# Side-chain changes in a minibinder against acylphosphatase

Our target is a eukaryotic acylphosphatase: MDRWLEVRGKVQNVMFRQTVIRAMQKRGLEGGATNDRQDRNLVRVTLRGDPKRVEELVAALRQGQPINDWGATATSVEDVDAERGLALEAHQVTTASVDNHQWNPNITMFL

Our starting design is a helical minibinder of 65 residues: SFTEAEIDAHVKSGDGDEIINKLNNSKSPLKASDMKELKKIKRSSNSAAELEKLRKAILKAVQAQ

Computed backbone of the complex, before any changes:
């Protein structure tokens, strides 16, 4: 079962999508993240996998702390339904499409 | 590489970080000093002034490759 989020804050231009996707990979989850094109403070996130691991990641986001050393920070995390959600495969960055290319050595993740 | 117009369009659409990620996974990664400066750019909003600071920093880093 997929979980759909609207995440607002300092979330575009700051490696937020890449950080969240790699945090999903670390937890054995699948998912996607997409910059909203109308609201530059909004990223849409879809998560799929073990409900306990999904909830751990969502709870970490809701703490509102920077998730990387670029200062990417969620100020709100809203659960939305399937009609407002984005299908996992339609996201700009997914756990399947973020290639396994080299980790960027200049970004530290805290998530 | 990326042109100035492409950098501007990506930053304005929220994808300036995608440029950096693609370049750092290419044969011509950005210099570490330029990456350090990019991290210092504080963005409390997506105002035109803050986006312009980000655009200029990315352009400088690309031009210094």
């Amino acid at each position: 079962m997929d979980r759909w989020l609207e995440v607002r804050g300092k979330v575009q231009n700051v490696m937020f999508r890449q950080t969240v996707i790699r945090a999903m990979q670390k937890r054995g989850l699948e998912g996607g993240a997409t910059n909203d094109r109308q609201d530059r403070n909004l990223v849409r996130v879809t998560l799929r996998g073990d409900p306990k691991r999904v909830e751990e990641l969502v709870a970490a986001l809701r703490q509102g702390q920077p998730i990387n050393d670029w200062g990417a920070t969620a100020t709100s995390v809203e659960d939305v339904d399937a009609e407002r959600g984005l299908a996992l495969e339609a996201h700009q960055v997914t756990t399947a499409s973020v290639d396994n290319h080299q980790w960027n050595p200049n970004i530290t993740m805290f998530l | 590489s990326f042109t100035e117009a492409e950098i501007d369009a990506h930053v304005k659409s929220g994808d300036g970080d995608e440029i950096i990620n693609k370049l750092n996974n290419s044969k011509s990664p950005l210099k570490a000093s330029d990456m350090k400066e990019l991290k210092k750019i504080k963005r409390s909003s997506n105002s035109a002034a803050e986006l312009e600071k980000l655009r200029k920093a990315i352009l400088k880093a690309v031009q210094a490759q």

The site centers on the target's Gln12 to Met15 loop, flanked by Lys10 on a strand and Arg17 on a helix. The target also offers Asn35, a loop carrying Arg40 and Asn41, another carrying Asp69 and Trp70, and the stretch from His101 to Asn106.

All the structures and binding effects we discuss are computed predictions, and none has been measured. We compare each variant with the parent, meaning the best design up to that point.

## Gly14 to Asn and Asp17 to Leu

We begin by changing binder Gly14 to Asn and Asp17 to Leu. Predicted affinity decreases sharply, and no reliable complex emerges. In the parent, loop residue Gly14 hydrogen-bonds through its backbone to target Asn13 and Asn35. Asp17, on helix 2, bonds to the backbone of target Val14 and Met15 and pairs with Arg17. Leucine cannot do that polar work, and asparagine may strain the turn, so either could be responsible.

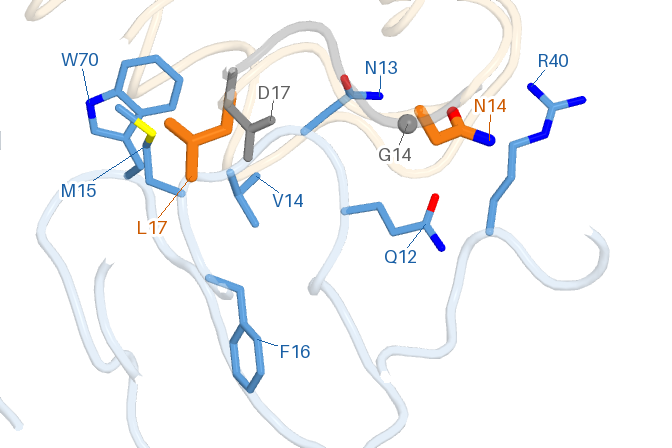
Gly14 to Asn and Asp17 to Leu are overlaid on the parent's pose, with old side chains gray, new ones orange, and target residues including Asn13, Val14 and Met15 blue. Throughout, dashed lines are the polar contacts of just the one model drawn; the text counts only contacts that most of the models share.

## Asp15 to Leu

Changing Asp15 to Leu on binder helix 2 is strongly disfavored by the calculation, which cannot place this variant with confidence. The aspartate forms salt bridges with target Arg17 and Arg37 and a hydrogen bond with Asn35. A hydrocarbon side chain presumably leaves this positive patch without a partner.

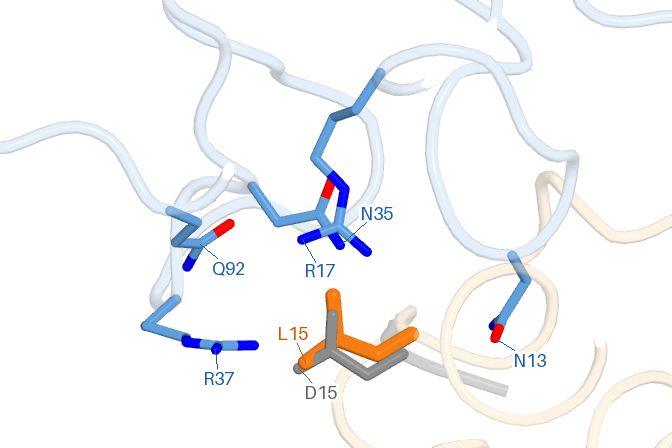
Asp15 to Leu is overlaid on the parent's pose beside target Arg17, Asn35 and Arg37.

## Lys12 to Trp

On binder helix 1, Lys12 to Trp is computed to be highly unfavorable, and the binding mode becomes uncertain. Lys12 bonds to target Arg40 through its backbone, which tryptophan also has, so that contact alone does not explain the result. The large ring may simply not fit.

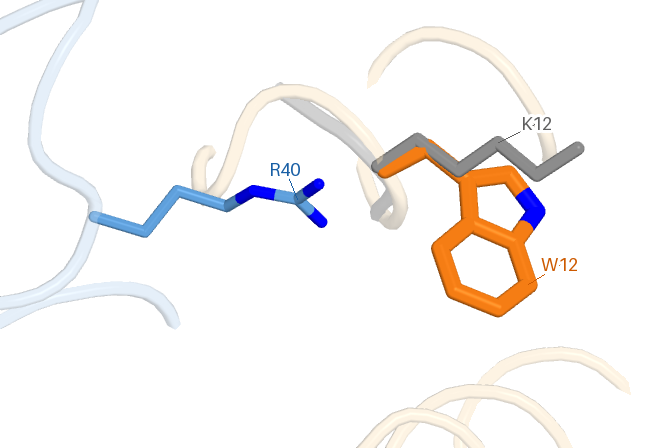
Lys12 to Trp appears in the parent's pose with target Arg40.

## Asn46 to His

Now we change Asn46 to His, in the loop between binder helices 3 and 4, and predicted affinity decreases. Asparagine rests against target Arg40 and hydrogen-bonds to its backbone and to Asn41. Histidine holds Asn41 but lets go of Arg40, a plausible source of the penalty. Elsewhere, binder Ser13 loses a bond to target Arg37, while binder Asn21 gains one to target Asn104.

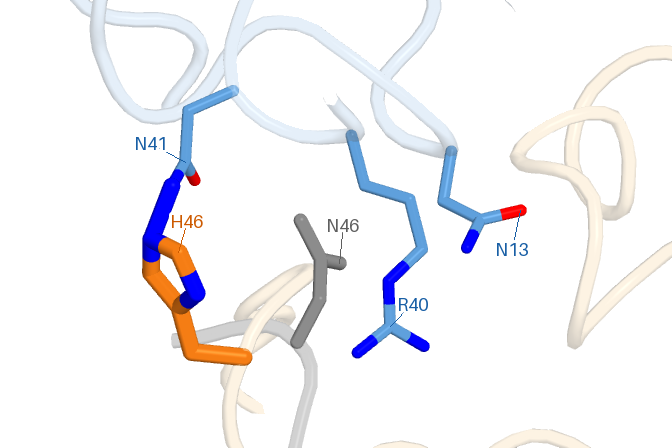
Asn46 to His is shown with target Asn13, Arg40 and Asn41.

## Arg43 to Phe

The calculation strongly disfavors Arg43 to Phe, on binder helix 3, and finds no dependable pose. Arginine lies against target Val14 while donating a hydrogen bond to the backbone of Asn13. Phenylalanine offers a nonpolar surface but no side-chain donor, and its rigid ring may suit this loop poorly.

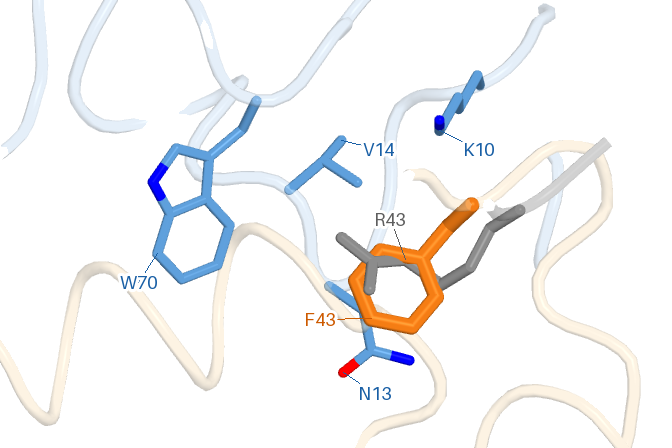
Arg43 to Phe is overlaid on the parent's pose near target Asn13, Val14 and Trp70.

## Arg43 to Ile and Asn46 to Tyr

With binder Arg43 changed to Ile and Asn46 to Tyr, predicted affinity decreases steeply, leaving no trustworthy complex to inspect. Isoleucine cannot reproduce arginine's bond to the target's Asn13 backbone, and tyrosine may be too large for asparagine's place beside target Arg40 and Asn41. We cannot separate the two effects.

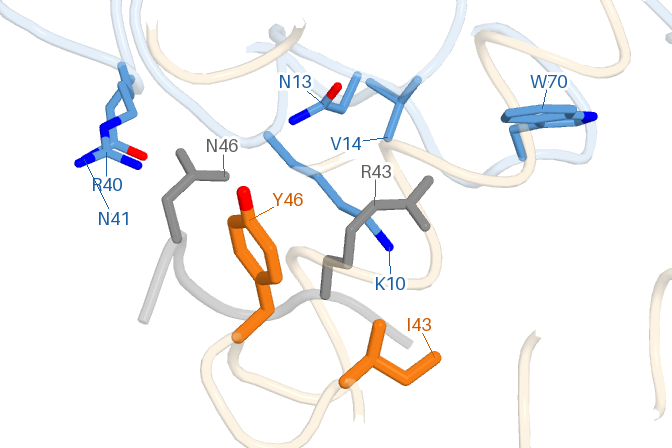
Arg43 to Ile and Asn46 to Tyr appear in the parent's pose with target Asn13, Val14, Arg40 and Asn41.

## Asp15 to Leu and Leu51 to Val

Combining binder Asp15 to Leu with Leu51 to Val is computed to be very unfavorable, again without a settled pose. Leu51, on helix 4, only grazes target Asn13 and Arg40. Since Asp15 to Leu carries a large penalty by itself, we learn little about the valine.

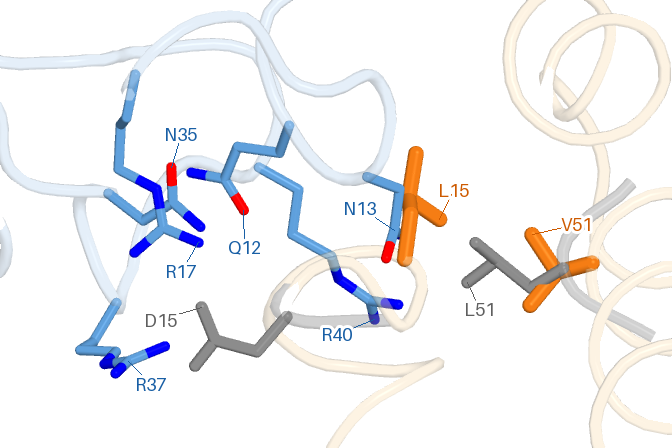
Asp15 to Leu and Leu51 to Val are overlaid on the parent's pose among target Asn13, Arg17, Arg37 and Arg40.

## Ala48 to Glu

On binder helix 4 we change Ala48 to Glu, and predicted affinity increases. Alanine has no lasting contact with the target, whereas glutamate reaches Arg40 and forms a salt bridge. The backbone of binder Asn46 also gains a hydrogen bond to that arginine. Complementary charge is the likely benefit, and this variant becomes the parent.

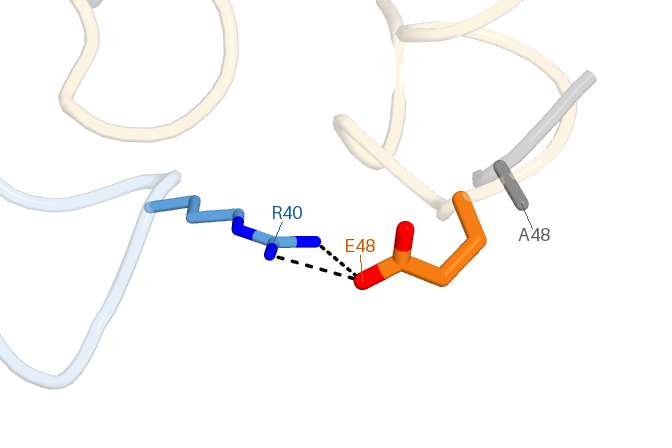
Ala48 to Glu is shown with target Arg40.

## Lys42 to Ala and Ser45 to Gly

Next come Lys42 to Ala on binder helix 3 and Ser45 to Gly in the following loop. The pair is strongly favored by the calculation. The old residues merely brush target Lys10 and Asn41, respectively, while both new ones hydrogen-bond to Lys10 through their backbones. Binder Asn46 bonds to Lys10 too, and binder Arg43 moves from target Val14 to Trp70 and the Asp69 backbone.

Smaller side chains may let the backbone approach, and removing a positive charge near Lys10 may ease repulsion. Neither change is tested alone, and we carry both forward.

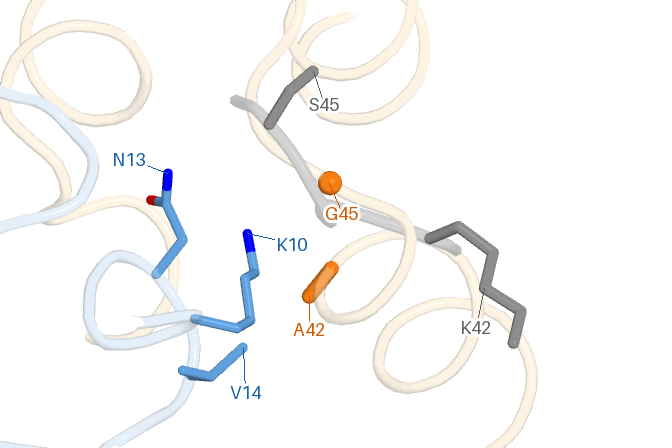
Lys42 to Ala and Ser45 to Gly are shown near target Lys10, Asn13 and Val14, with the old binder overlaid on the new pose.

## Lys39 to Asn and Glu48 to Ser

Changing binder Lys39 to Asn and Glu48 to Ser brings a large decrease in predicted affinity. On helix 3, Asn39 gives up lysine's salt bridge to target Asp69, although it stays against Trp70 and hydrogen-bonds to it. Ser48 loses the bridge to target Arg40, and binder Gly45 and Asn46 lose their bonds to target Lys10. Removing the useful glutamate probably contributes, but its share is unknown.

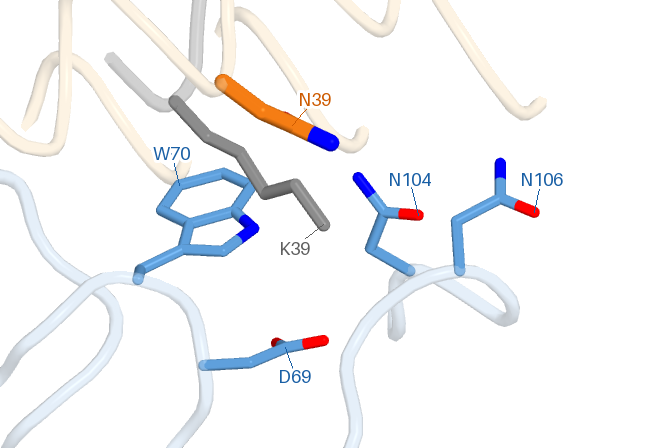
Lys39 to Asn is shown with target Asp69, Trp70, Asn104 and Asn106.

## Arg43 to Asn and Leu54 to Ala

Binder Arg43 to Asn together with Leu54 to Ala is computed to be strongly unfavorable. Arginine's contacts with target Asp69 and Trp70 give way to a hydrogen bond with the Gly71 backbone. On helix 4, alanine no longer reaches target Asn13 as leucine does. Contacts shift elsewhere too, but the gains apparently cannot make up for the shortened side chains.

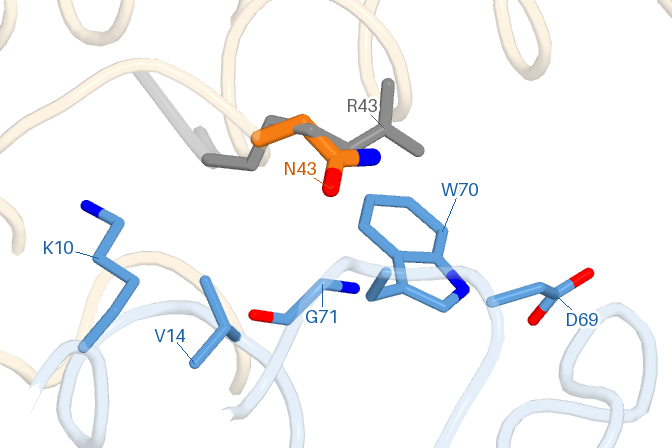
Arg43 to Asn is shown with target Asp69, Trp70 and Gly71.

## Asp17 to Gln and Glu18 to Asn

Back on binder helix 2, we change Asp17 to Gln and Glu18 to Asn. Predicted affinity decreases greatly. Gln17 still touches target Met15 but loses aspartate's bonds to the Val14 and Met15 backbone. Asn18 loses glutamate's bond to target His101, and neither amide retains the acids' salt bridges to Arg17. Polarity alone seems insufficient for this pair, where charge and length may both matter.

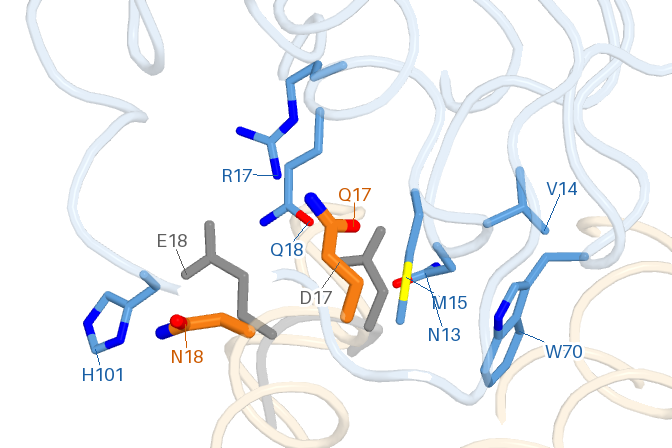
Asp17 to Gln and Glu18 to Asn are shown with target Val14, Met15, Arg17 and His101.

## Lys39 to Arg and Asn46 to Thr

Changing binder Lys39 to Arg and Asn46 to Thr is computed to be favorable. Arg39 stays against target Trp70 without the salt bridge to Asp69. Thr46 still leans on target Arg40 and bonds to Asn41, but drops the hydrogen bonds to Lys10 and Arg40.

These local losses do not explain an improvement. It may arise farther away, where binder Glu18 trades its bridge to target Arg17 for added contact with His101 and Gln102, and binder Asn21 meets target Trp70. Both changes pass into the parent.

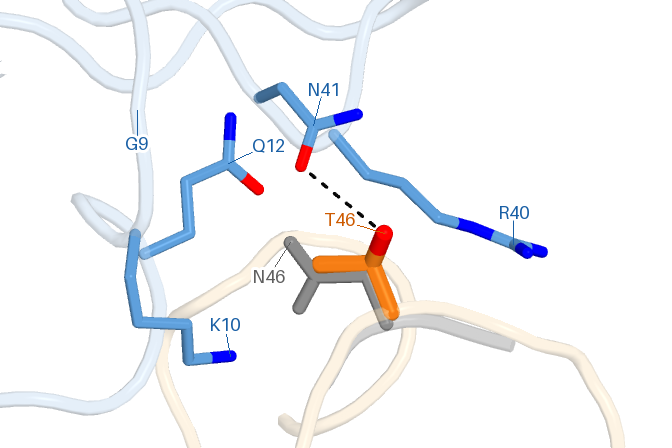
Asn46 to Thr is shown with target Lys10, Arg40 and Asn41.

## Met35 to Tyr

Met35 to Tyr, on binder helix 3, leaves predicted affinity essentially unchanged. Tyrosine preserves methionine's contact with target Trp70 and adds hydrogen bonds to Trp70 and Asn104. Meanwhile, binder Asn21 loses contact with target Trp70 and Trp103, along with its bond to Asn104. Gains and losses appear to cancel, and the parent keeps methionine.

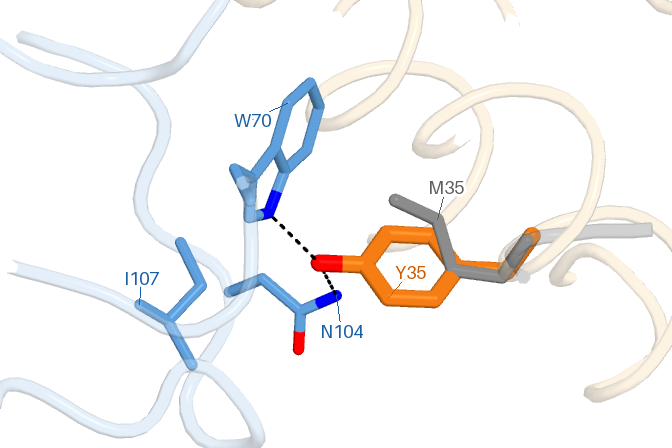
Met35 to Tyr is shown with target Trp70, Asn104 and Ile107.

## Gly45 to Tyr

In the binder's loop, Gly45 to Tyr is disfavored by the calculation. Glycine has only a marginal contact with target Lys10 in this parent. Tyrosine lies against Lys10 and Val14 and hydrogen-bonds with Lys10 and Gln12, so the local contacts do not account for the result. The cost may come from loop strain or from losses elsewhere, such as the bond between binder Ser13 and target Asn35.

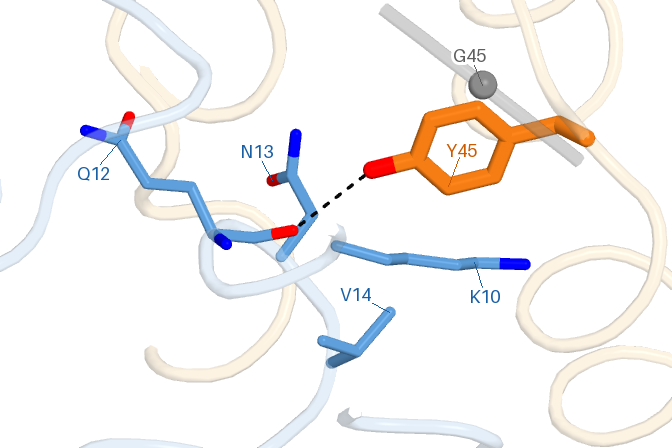
Gly45 to Tyr is shown with target Lys10, Gln12, Asn13 and Val14.

## Asn21 to Lys

When we change Asn21 to Lys on binder helix 2, predicted affinity decreases sharply. Asparagine nestles among target Trp70, Gln102, Trp103 and Asn104, hydrogen-bonding to Asn104 and the Gln102 backbone. Lysine only rests against Asn104, and binder Glu18 loses its hold on target His101. This niche seems to suit a compact amide, able to donate and accept hydrogen bonds, better than a long, charged chain.

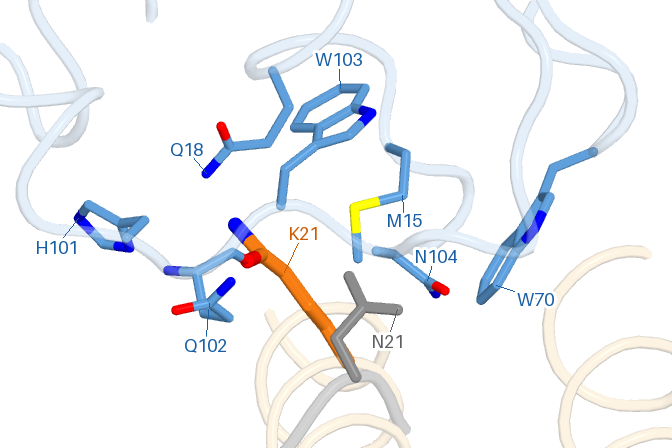
Asn21 to Lys is shown with target Trp70 and His101 through Asn104.

## What this target wants from a binder

The best design carries Lys39 to Arg, Lys42 to Ala, Ser45 to Gly, Asn46 to Thr and Ala48 to Glu. The calculation strongly favors it over the start and models its interface with confidence.

Its sequence is: SFTEAEIDAHVKSGDGDEIINKLNNSKSPLKASDMKELRKIARSGTSEAELEKLRKAILKAVQAQ

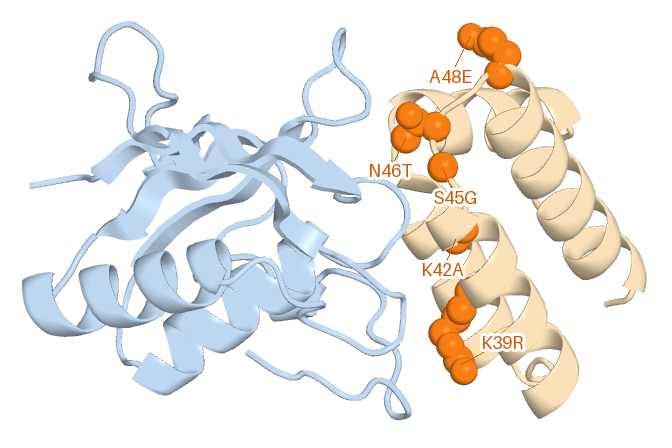
The whole final complex has the target in pale blue and the binder in pale orange, with side chains that differ from the start as orange spheres.

At the center, the predictions favor a binder whose backbone, from Val11 to Gly16, hydrogen-bonds to target Asn13 and Asn35, with glycine kept at position 14. They favor short acids alongside: Asp15 for target Arg17 and Asn35, and Asp17 for the backbone of target Val14 and Met15.

On one flank, the favored design surrounds target Trp70 with the nonpolar surfaces of Ile20, Met35 and Arg39, while polar Glu18, Asn21 and Asn25 engage the target's His101 to Asn104 loop. On the other, it meets target Arg40 with acidic Glu48, compact Thr46 and nonpolar Leu51, and keeps binder positions 42 and 45 small near target Lys10. It also retains Leu54 against target Asn13.

The predictions argue against replacing the central acids with hydrophobic residues, putting aromatic rings at binder positions 12, 45 or 46, or placing lysine at 21. They also disfavor every variant that replaces binder Arg43, although the final contacts do not show why. Finally, extra contacts at one position need not raise predicted affinity, so we judge each change across the whole interface.